# Side-chain replacements in an antibody Fv directed at a DUF2442 protein

The target was a bacterial protein containing DUF2442, a domain of unknown function. The site lay on its β-strands and adjoining loops, with a helix at one edge.

Target sequence: MPSLVAVSALPSYYLQVSYEDGTTGKVNLSHLVGQGVFSAWQDVSFFNQVKVGEFGELTWGQGIDLCPDALYLQLTGKSPEEVFPGSSLNSHA

The binder was an antibody Fv, numbered here sequentially along each chain.

Starting design: VH: QVQLQQSGAELMKPGASVKISCKSTGYIFTTNYVEWIKQRPGHGLEWIGEIQPNTGDTNYNEKFKGKATFTADTSSNTAYMQLSSLTFEDSAVYYCARESRINKDFLTHYWGQGTSVTVSS VL: DIVMTQSPSSLSASLGGRVTITCKASQDEVSRTGWYQHRPGKGPRLLIHYLGKLLPGIPSRFSGGGSGRDYSFNISNLEPEDIATYYCLQDNLRLTFGGGTKLEIK

This is the structural model for those sequences.
């Protein structure tokens, strides 16, 4: 999986993301707002603080993180098999 | 490099509909939105809206809601814009554009060549 | 929606001269503001990236800056190829163009 190299917040709970393989795009996260730990995003200034964390994750601090691989698959429309040729189909989270 | 190839010029009558295509070819790292832009003679550039081909997510400029409809076919790397109920004010050059990397540090929009739509009685 | 108010709408200048074009945003905290050139018979191209940097291959006589709502774009040592319409652009969530500035060289 290519690494996340940049992230910034956009209005309406979108993120602009870029990956080391040149993949770039906007991702809509509005459907998560108010759910569980993401209730913290109701403070928009907090949402806008997103950054690339020490381990390459999307992080807002305070234990609020997202996996960049899920966003990569969404952006590219690829399955895990297409990105990891030789991995088993399924269930690795 | 990234290339965007648009469908050819259209001569249309008022009240008709037209569908413009925008095919992405070449070396592309981006899966970002396809942007649609209108340029009328003597006027500036006006953003119509955008579509993310992989998710189907769309954003429309309020001025064009009901006028423009976006679709995409990922198997052919082609995005479409349909303009409905054409009027003289719809006569313009229409561009598609797509953001992609120039190098590791910079992004830019690559633009199609434009599609001229002429609406006349 | 953000509105980008660009001025002047047209200007005329001499070869070797300097011009300044301004763009004012309708809202604070506008991000990803840049500058496009649209020459006759060519497609639009980005000159100034939203981080204030020149794109590769763009001469250093082009520059841009600004903060808050107020942005400027400058061309020094004008050359004949600079005859074009220039647009400020904001790419926050929507692409928003200024009204354009048509530059002529007299």
């Amino acid at each position: 999986m290519p690494s996340l190299v940049a992230v910034s917040a956009l209005p309406s709970y979108y993120l602009q993301v870029s990956y080391e393989d040149g993949t770039t795009g906007k991702v809509n996260l509005s459907h998560l707002v108010g759910q569980g730990v993401f209730s913290a995003w109701q403070d928009v200034s907090f949402f806008n603080q997103v950054k690339v964390g020490e381990f390459g994750e999307l992080t807002w601090g305070q234990g609020i993180d997202l996996c960049p691989d899920a966003l990569y698959l969404q952006l590219t429309g690829k399955s895990p098999e297409e990105v990891f040729p030789g991995s088993s189909l399924n269930s690795h989270a | 490099q990234v290339q965007l190839q648009q469908s050819g010029a259209e001569l249309m009558k008022p009240g008709a509909s037209v569908k413009i295509s925008c095919k992405s070819t070449g070396y592309i790292f981006t899966t970002n939105y396809v942007e649609w832009i209108k340029q009328r003679p003597g006027h500036g550039l006006e953003w119509i809206g955008e579509i993310q081909p992989n998710t189907g997510d769309t954003n429309y400029n309020e001025k064009f809601k009901g006028k423009a409809t976006f679709t995409a076919d990922t198997s052919s790397n082609t995005a479409y814009m349909q303009l409905s109920s054409l009027t003289f004010e719809d006569s313009a050059v229409y561009y598609c554009a797509r953001e992609s990397r120039i190098n590791k540090d910079f992004l830019t929009h690559y633009w199609g060549q434009g599609t001229s739509v002429t609406v006349s009685s | 929606d953000i509105v980008m108010t660009q001025s002047p709408s047209s200007l005329s200048a001499s070869l070797g001269g300097r011009v300044t074009i301004t763009c004012k945003a309708s809202q604070d905290e506008v991000s990803r503001t840049g500058w496009y050139q649209h020459r006759p018979g060519k497609g639009p191209r980005l000159l100034i990236h939203y981080l204030g940097k020149l794109l590769p291959g763009i001469p250093s006589r082009f520059s841009g800056g600004g903060s808050g709502r107020d942005y400027s774009f400058n061309i020094s040592n004008l050359e004949p190829e600079d005859i074009a319409t220039y647009y400020c652009l904001q790419d926050n969530l929507r692409l928003t163009f200024g009204g354009g500035t048509k530059l002529e060289i007299k």

All structures and changes in binding described below were computed, and none was measured.

In the starting model, heavy CDR-H1 lay along target Asp21 to Lys26 and also reached the helix, as did CDR-H2. Heavy Glu50 formed a salt bridge with target Lys26, while light CDR-L3 rested on target Pro11 and Tyr14. Each step modified the best design so far, called the parent, and was compared with it.

## Step 1: heavy T31N/Q52N/N54A

Heavy T31N/Q52N/N54A scored far above the starting design and became the parent. The pose shifted. In CDR-H1, Thr31 had contacted target Leu75 and Thr76 in the helix. Asn31 instead packed against target Gly22 and Thr23, hydrogen-bonded to Thr23 and the Asp21 backbone, and paired its own backbone with that of Thr24.

In CDR-H2, Gln52 had only grazed target Leu75. Asn52 took over the hydrogen bond to that residue's backbone from heavy Asn54, while Ala54 settled against target Thr76. Elsewhere, heavy Glu99 gained hydrogen bonds to target Gln16 and Thr24, and heavy Asn32 gained one to Thr24 but left Gly25. Heavy Thr30 and Asp57 lost their bonds to target Thr24 and Tyr14, respectively.

A short amide can both donate and accept hydrogen bonds, which plausibly suited the exposed backbone here, but this step could not divide the credit among the replacements.

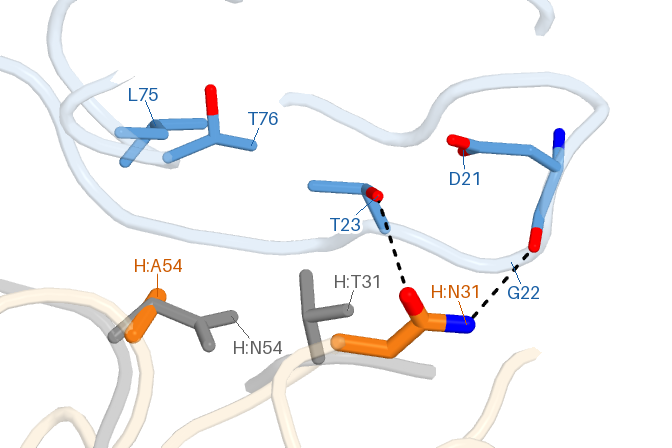
Heavy T31N and N54A near target Asp21, Gly22, Thr23, Leu75 and Thr76, with the old binder laid onto the new pose (old side chains gray, new ones orange, target residues blue). Dashes in these pictures mark polar contacts in a single prediction; some don't hold up in repeat predictions, and the text doesn't count them.

## Step 2: light N92W

Light N92W was predicted to bind far more weakly than the parent. Like Asn92, the tryptophan in CDR-L3 packed against target Pro11, and its backbone added a hydrogen bond to target Lys26. However, heavy Tyr33 lost contact with target Lys26, heavy Glu99 with Gln16, and light Leu93 with Leu10. Aromatic rings often pack well on proline, but this one may have been too bulky for its surroundings.

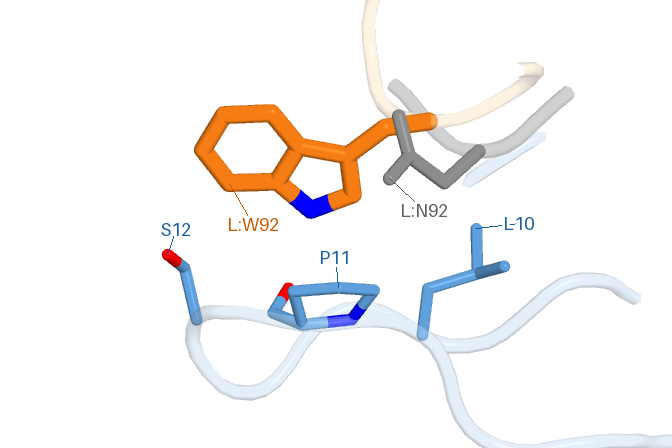
Light N92W beside target Leu10, Pro11 and Ser12.

## Step 3: heavy R101V

Heavy R101V came out far behind in the prediction. Arg101, in CDR-H3, had packed against target Ser18 and hydrogen-bonded to it, whereas the valine variant could not be placed reliably on the target. A short, nonpolar side chain probably lacked both the reach and the donor groups that this serine called for.

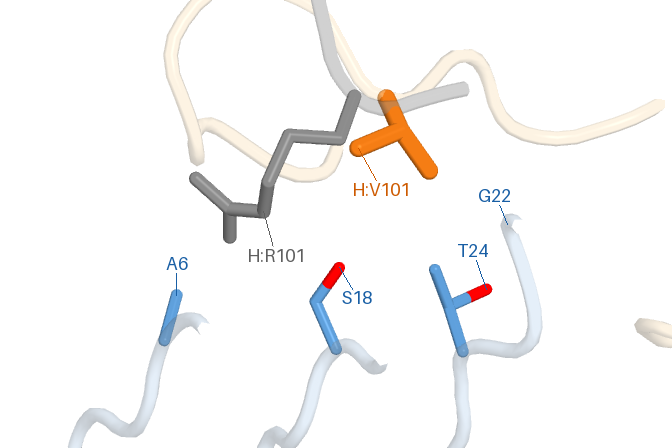
Heavy R101V with target Ala6, Ser18, Gly22 and Thr24.

## Step 4: light S31F/R32L/L93F

With light S31F/R32L/L93F, the design scored far below the parent. In CDR-L1, Ser31 had made no stable contact and Arg32 had rested on target Leu10. Leu93 had packed against target Leu10 and Tyr14, with its backbone bonded to Lys26. The variant had no dependable pose, so added hydrophobic bulk did not help this nonpolar patch, although no single replacement could be blamed.

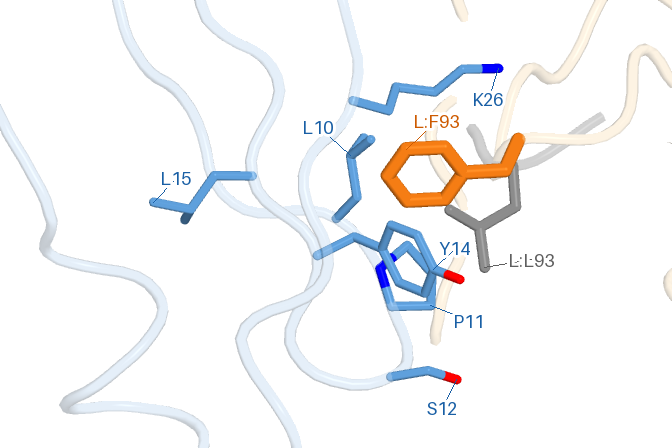
Light L93F near target Leu10, Pro11, Tyr14 and Lys26, with the variant laid onto the parent's pose.

## Step 5: heavy I28M/E99Y and light R32Y

Combining heavy I28M/E99Y with light R32Y gave much weaker predicted binding. Heavy Ile28 had brushed target Asp21, and Met28 made no lasting contact. Heavy Tyr99 merely grazed target Thr24, where the glutamate had hydrogen-bonded to both Gln16 and Thr24. Light Tyr32 gave up the arginine's packing on target Leu10.

Light Asp91 gained a salt bridge with target Lys26, but heavy Tyr33 moved from Lys26 to Gly25 and heavy Leu107 left Gln16. Losing the carboxylate's bonds may have mattered, though it was not tested alone.

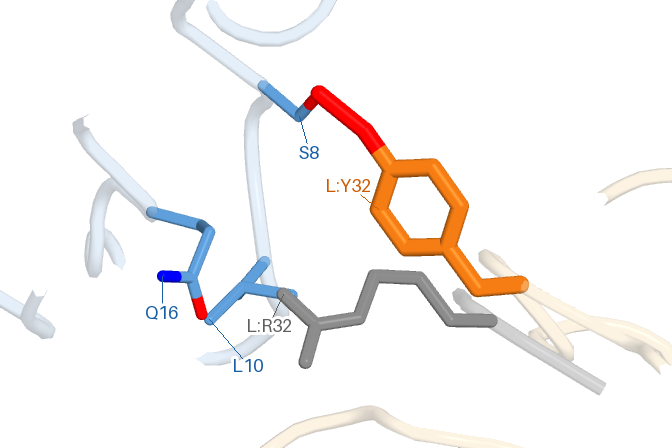
Light R32Y with target Ser8, Leu10 and Gln16.

## Step 6: heavy N31T

The reversion heavy N31T fell far behind in the prediction. Asn31 had engaged the whole stretch from target Asp21 to Thr24, and with threonine no convincing pose emerged. This isolated one replacement from step 1 and showed that the parent depended on it. Threonine is also polar, but its shorter, branched side chain presumably could not reproduce the amide's hydrogen bonds.

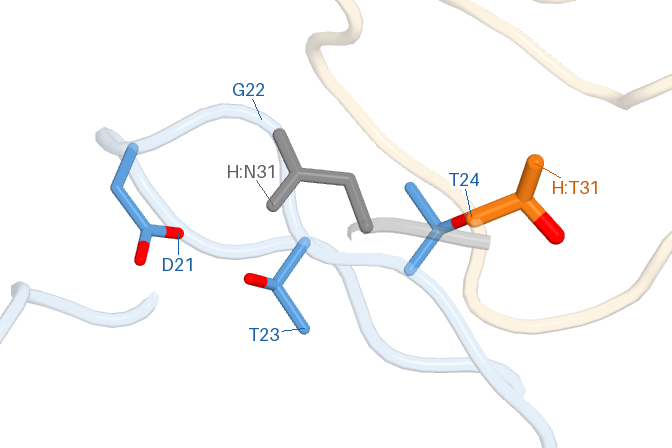
Heavy N31T against target Asp21, Gly22, Thr23 and Thr24, with the variant laid onto the parent's pose.

## Step 7: light L93F

On its own, light L93F scored far below the parent. Leucine's packing on target Leu10 and Tyr14 gave way to an uncertain placement of the binder. This replacement was therefore enough to produce a loss like that of step 4. The rigid ring may not have fitted the space that leucine occupied.

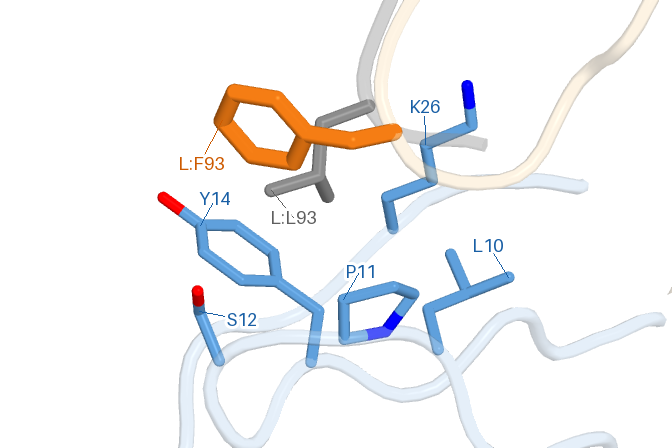
Light L93F beside target Leu10, Pro11, Tyr14 and Lys26.

## Step 8: heavy N52V

Predicted binding was far weaker with heavy N52V. Asn52 had hydrogen-bonded to the backbone of target Leu75, and the variant found no reliable pose. Valine is of similar size but cannot make that side-chain bond, suggesting that filling the space was not enough.

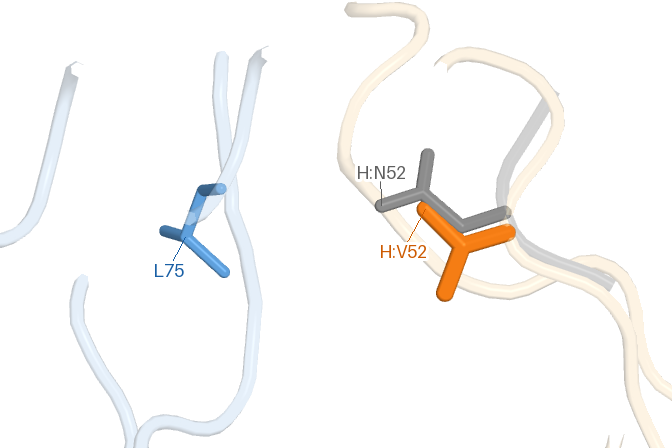
Heavy N52V near target Leu75, with the variant laid onto the parent's pose.

## Step 9: light V30N

Light V30N scored about level with the parent and was not kept. Val30, in CDR-L1, had hardly reached target Asn48. The asparagine hydrogen-bonded to the backbone of target Ala9, and light Glu29 gained packing on target Pro11. A new bond at the rim may only have repaid the cost of displacing water.

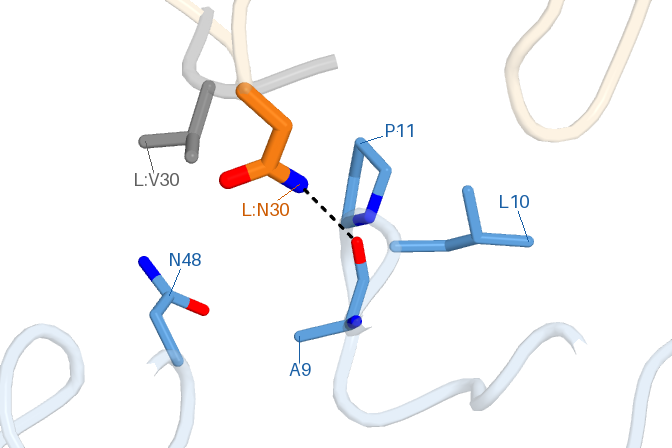
Light V30N with target Ala9, Leu10, Pro11 and Asn48.

## Step 10: heavy E99W and light V30F/L93I

Heavy E99W with light V30F/L93I came out far behind in the prediction. Tryptophan removed the carboxylate that had bonded to target Gln16 and Thr24, phenylalanine enlarged a peripheral residue near target Asn48, and isoleucine reshaped the side chain on target Leu10 and Tyr14. No trustworthy pose resulted, and the individual effects could not be separated.

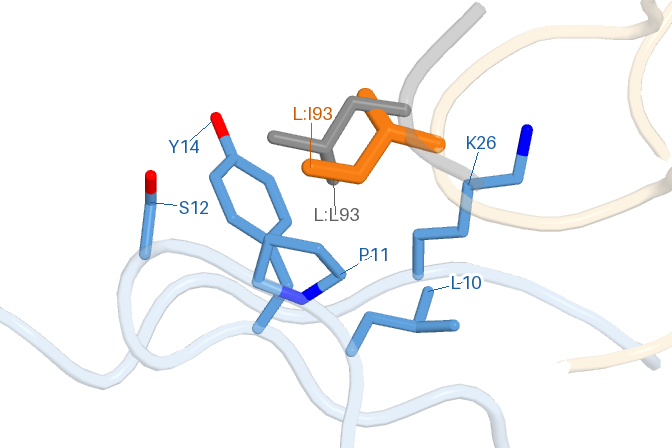
Light L93I near target Leu10, Pro11, Tyr14 and Lys26.

## Step 11: heavy N32S

Heavy N32S was predicted to bind more tightly and became the parent. Asn32, in CDR-H1, had hydrogen-bonded to target Thr24, which the serine only grazed. Heavy Glu99 also lost its bond to Thr24, and heavy Tyr33 its packing on target Lys26, while heavy Leu107 gained packing on Thr24. The smaller residue may have let the loops settle differently, but the contacts did not clearly explain the gain.

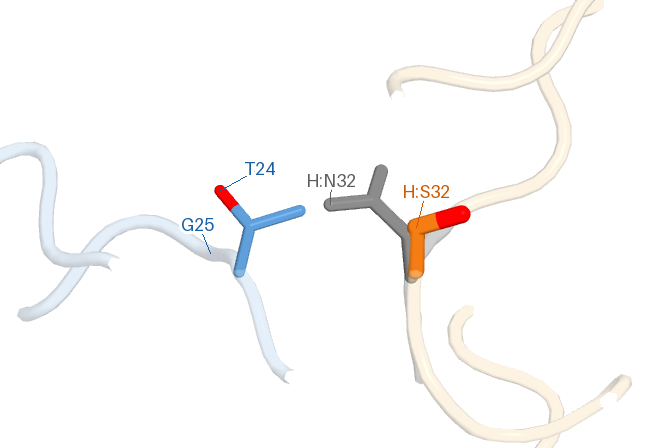
Heavy N32S beside target Thr24 and Gly25.

## Step 12: light N92W

Repeated on the new parent, light N92W again scored far lower. Both asparagine and tryptophan packed against target Pro11, and no other contact changed appreciably. The losses seen in step 2 were thus not a general explanation, and the cause remained unclear.

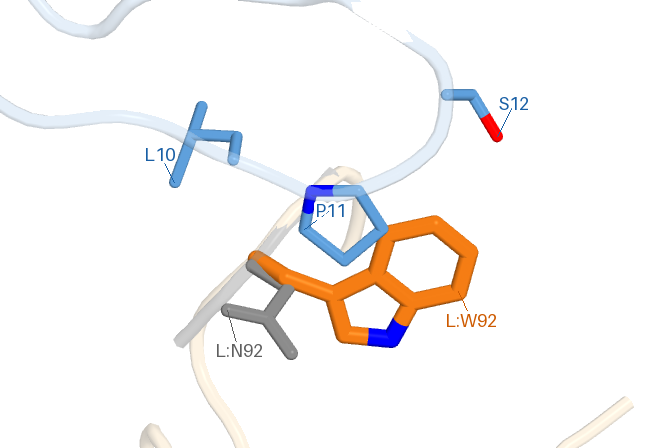
Light N92W with target Leu10, Pro11 and Ser12.

## Step 13: heavy N52D

Heavy N52D put the design far behind its parent in the prediction. The asparagine's bond to the target Leu75 backbone gave way to a complex with no dependable pose. Aspartate has nearly the same shape but carries a negative charge and lacks the amide donor. Either difference would suit it poorly to a backbone carbonyl, the likely partner near the end of a helix.

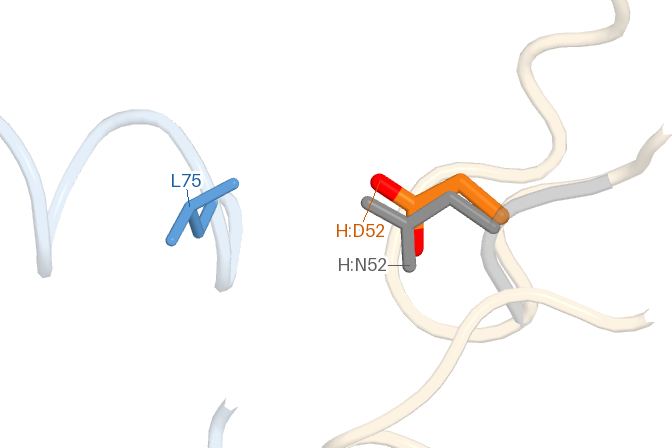
Heavy N52D near target Leu75, with the variant laid onto the parent's pose.

## Step 14: heavy S32N and light E29V/N92W

The combination of heavy S32N and light E29V/N92W was predicted to bind far more weakly. In the parent, heavy Ser32 had brushed target Thr24, light Glu29 had brushed target Pro11, and light Asn92 had packed against that proline. The variant could not be placed with confidence. It undid step 11 and included a tryptophan already unfavorable alone, so little could be learned about E29V.

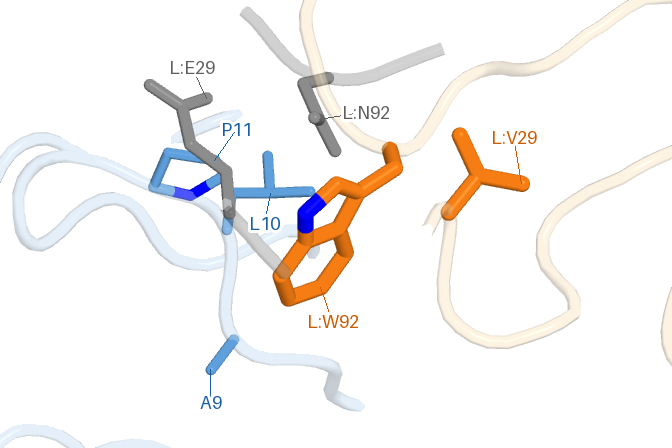
Light N92W and E29V near target Ala9, Leu10 and Pro11.

## Step 15: heavy R101V

In this background too, heavy R101V scored far below the parent. Arg101 had packed against target Ala6 and Ser18 and hydrogen-bonded to the serine. Valine scarcely reached Ser18, and heavy Leu107 lost its packing on target Thr24. This supported the inference that the position needed a long side chain with a polar tip.

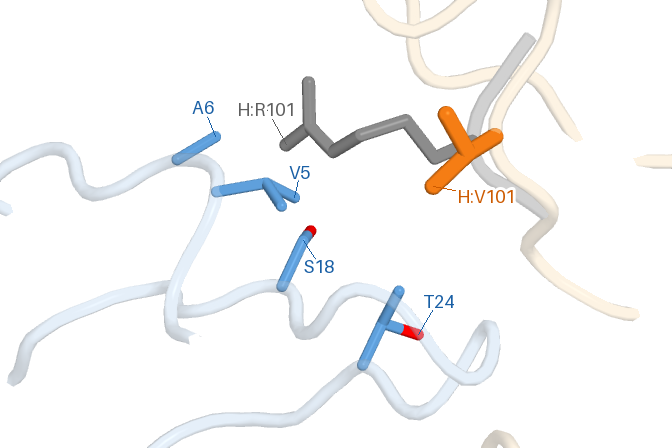
Heavy R101V with target Val5, Ala6, Ser18 and Thr24.

## Step 16: light L93I

Light L93I alone came out far behind in the prediction. Leucine had packed against target Leu10, Pro11 and Tyr14, whereas isoleucine kept only Tyr14 and the pose shifted. These isomers differ in where they branch. Taken with L93F, the result suggested that shape mattered here as well as hydrophobicity.

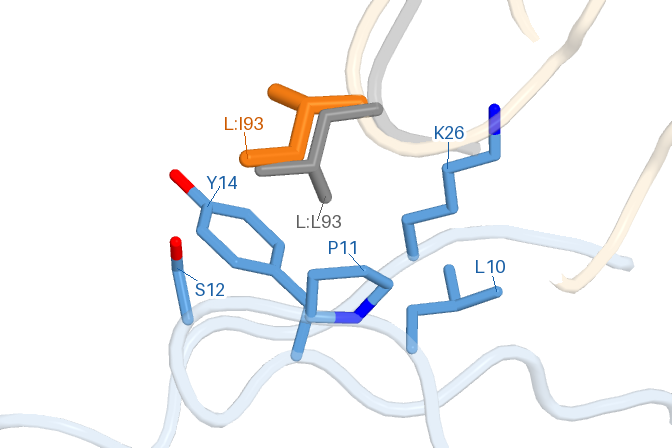
Light L93I beside target Leu10, Pro11, Tyr14 and Lys26.

## Step 17: heavy N52K

Heavy N52K lowered predicted binding sharply. Lysine only skimmed target Gln74 and Leu75, losing the asparagine's bond to the Leu75 backbone. Although it can donate hydrogen bonds, it was probably too long to place its donor there, as the original glutamine may also have been.

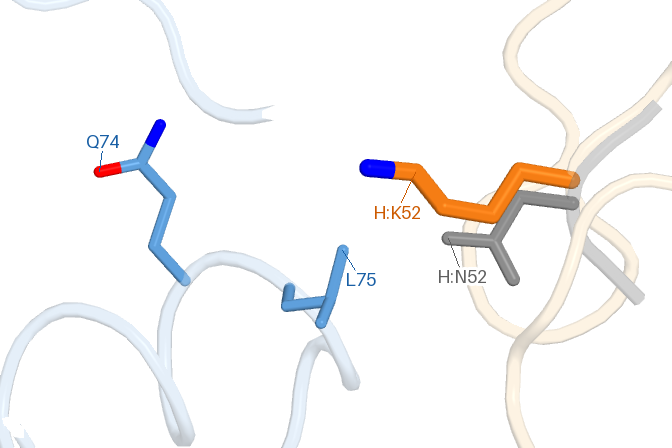
Heavy N52K near target Gln74 and Leu75.

## The final design

The best design was that of step 11, carrying heavy T31N/N32S/Q52N/N54A and an unchanged light chain. It scored far above the starting design, and its interface was modelled with moderate confidence.

Final design: VH: QVQLQQSGAELMKPGASVKISCKSTGYIFTNSYVEWIKQRPGHGLEWIGEINPATGDTNYNEKFKGKATFTADTSSNTAYMQLSSLTFEDSAVYYCARESRINKDFLTHYWGQGTSVTVSS VL: DIVMTQSPSSLSASLGGRVTITCKASQDEVSRTGWYQHRPGKGPRLLIHYLGKLLPGIPSRFSGGGSGRDYSFNISNLEPEDIATYYCLQDNLRLTFGGGTKLEIK

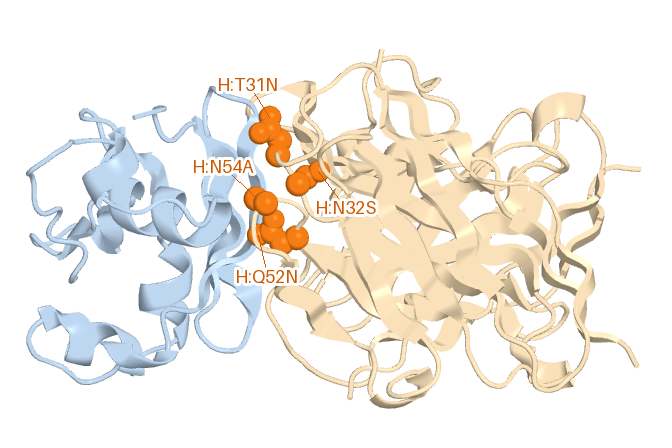
The final complex, with the target in pale blue, the binder in pale orange and the side chains that differ from the start as orange spheres.

## What this target wants from a binder

The predictions favored short, neutral amides at two heavy-chain positions: Asn31 along target Asp21 to Thr24, and Asn52 against the backbone of target Leu75. They preferred serine to asparagine at heavy 32, and the long, polar Arg101 to valine over target Ala6 and Ser18. On the light chain, they favored Leu93 on the patch formed by target Leu10, Pro11 and Tyr14, with the modest-sized Asn92 beside it.

The modelled interface also used heavy Glu50 against target Lys26, Glu99 against Gln16, Tyr33 on Gly25, Ala54 on Thr76 and Leu107 on Gln16 and Thr24, along with light Arg32 on Ser8 and Leu10. None of these was varied alone, so their requirements were less certain.

The predictions argued against threonine at heavy 31, a charged or nonpolar residue at heavy 52, tryptophan at light 92, and phenylalanine or isoleucine at light 93. Every variant that introduced an aromatic ring scored far below its parent, and an extra hydrogen bond at the rim brought no clear gain. Overall, the models favored well-placed polar groups and a close fit over added bulk.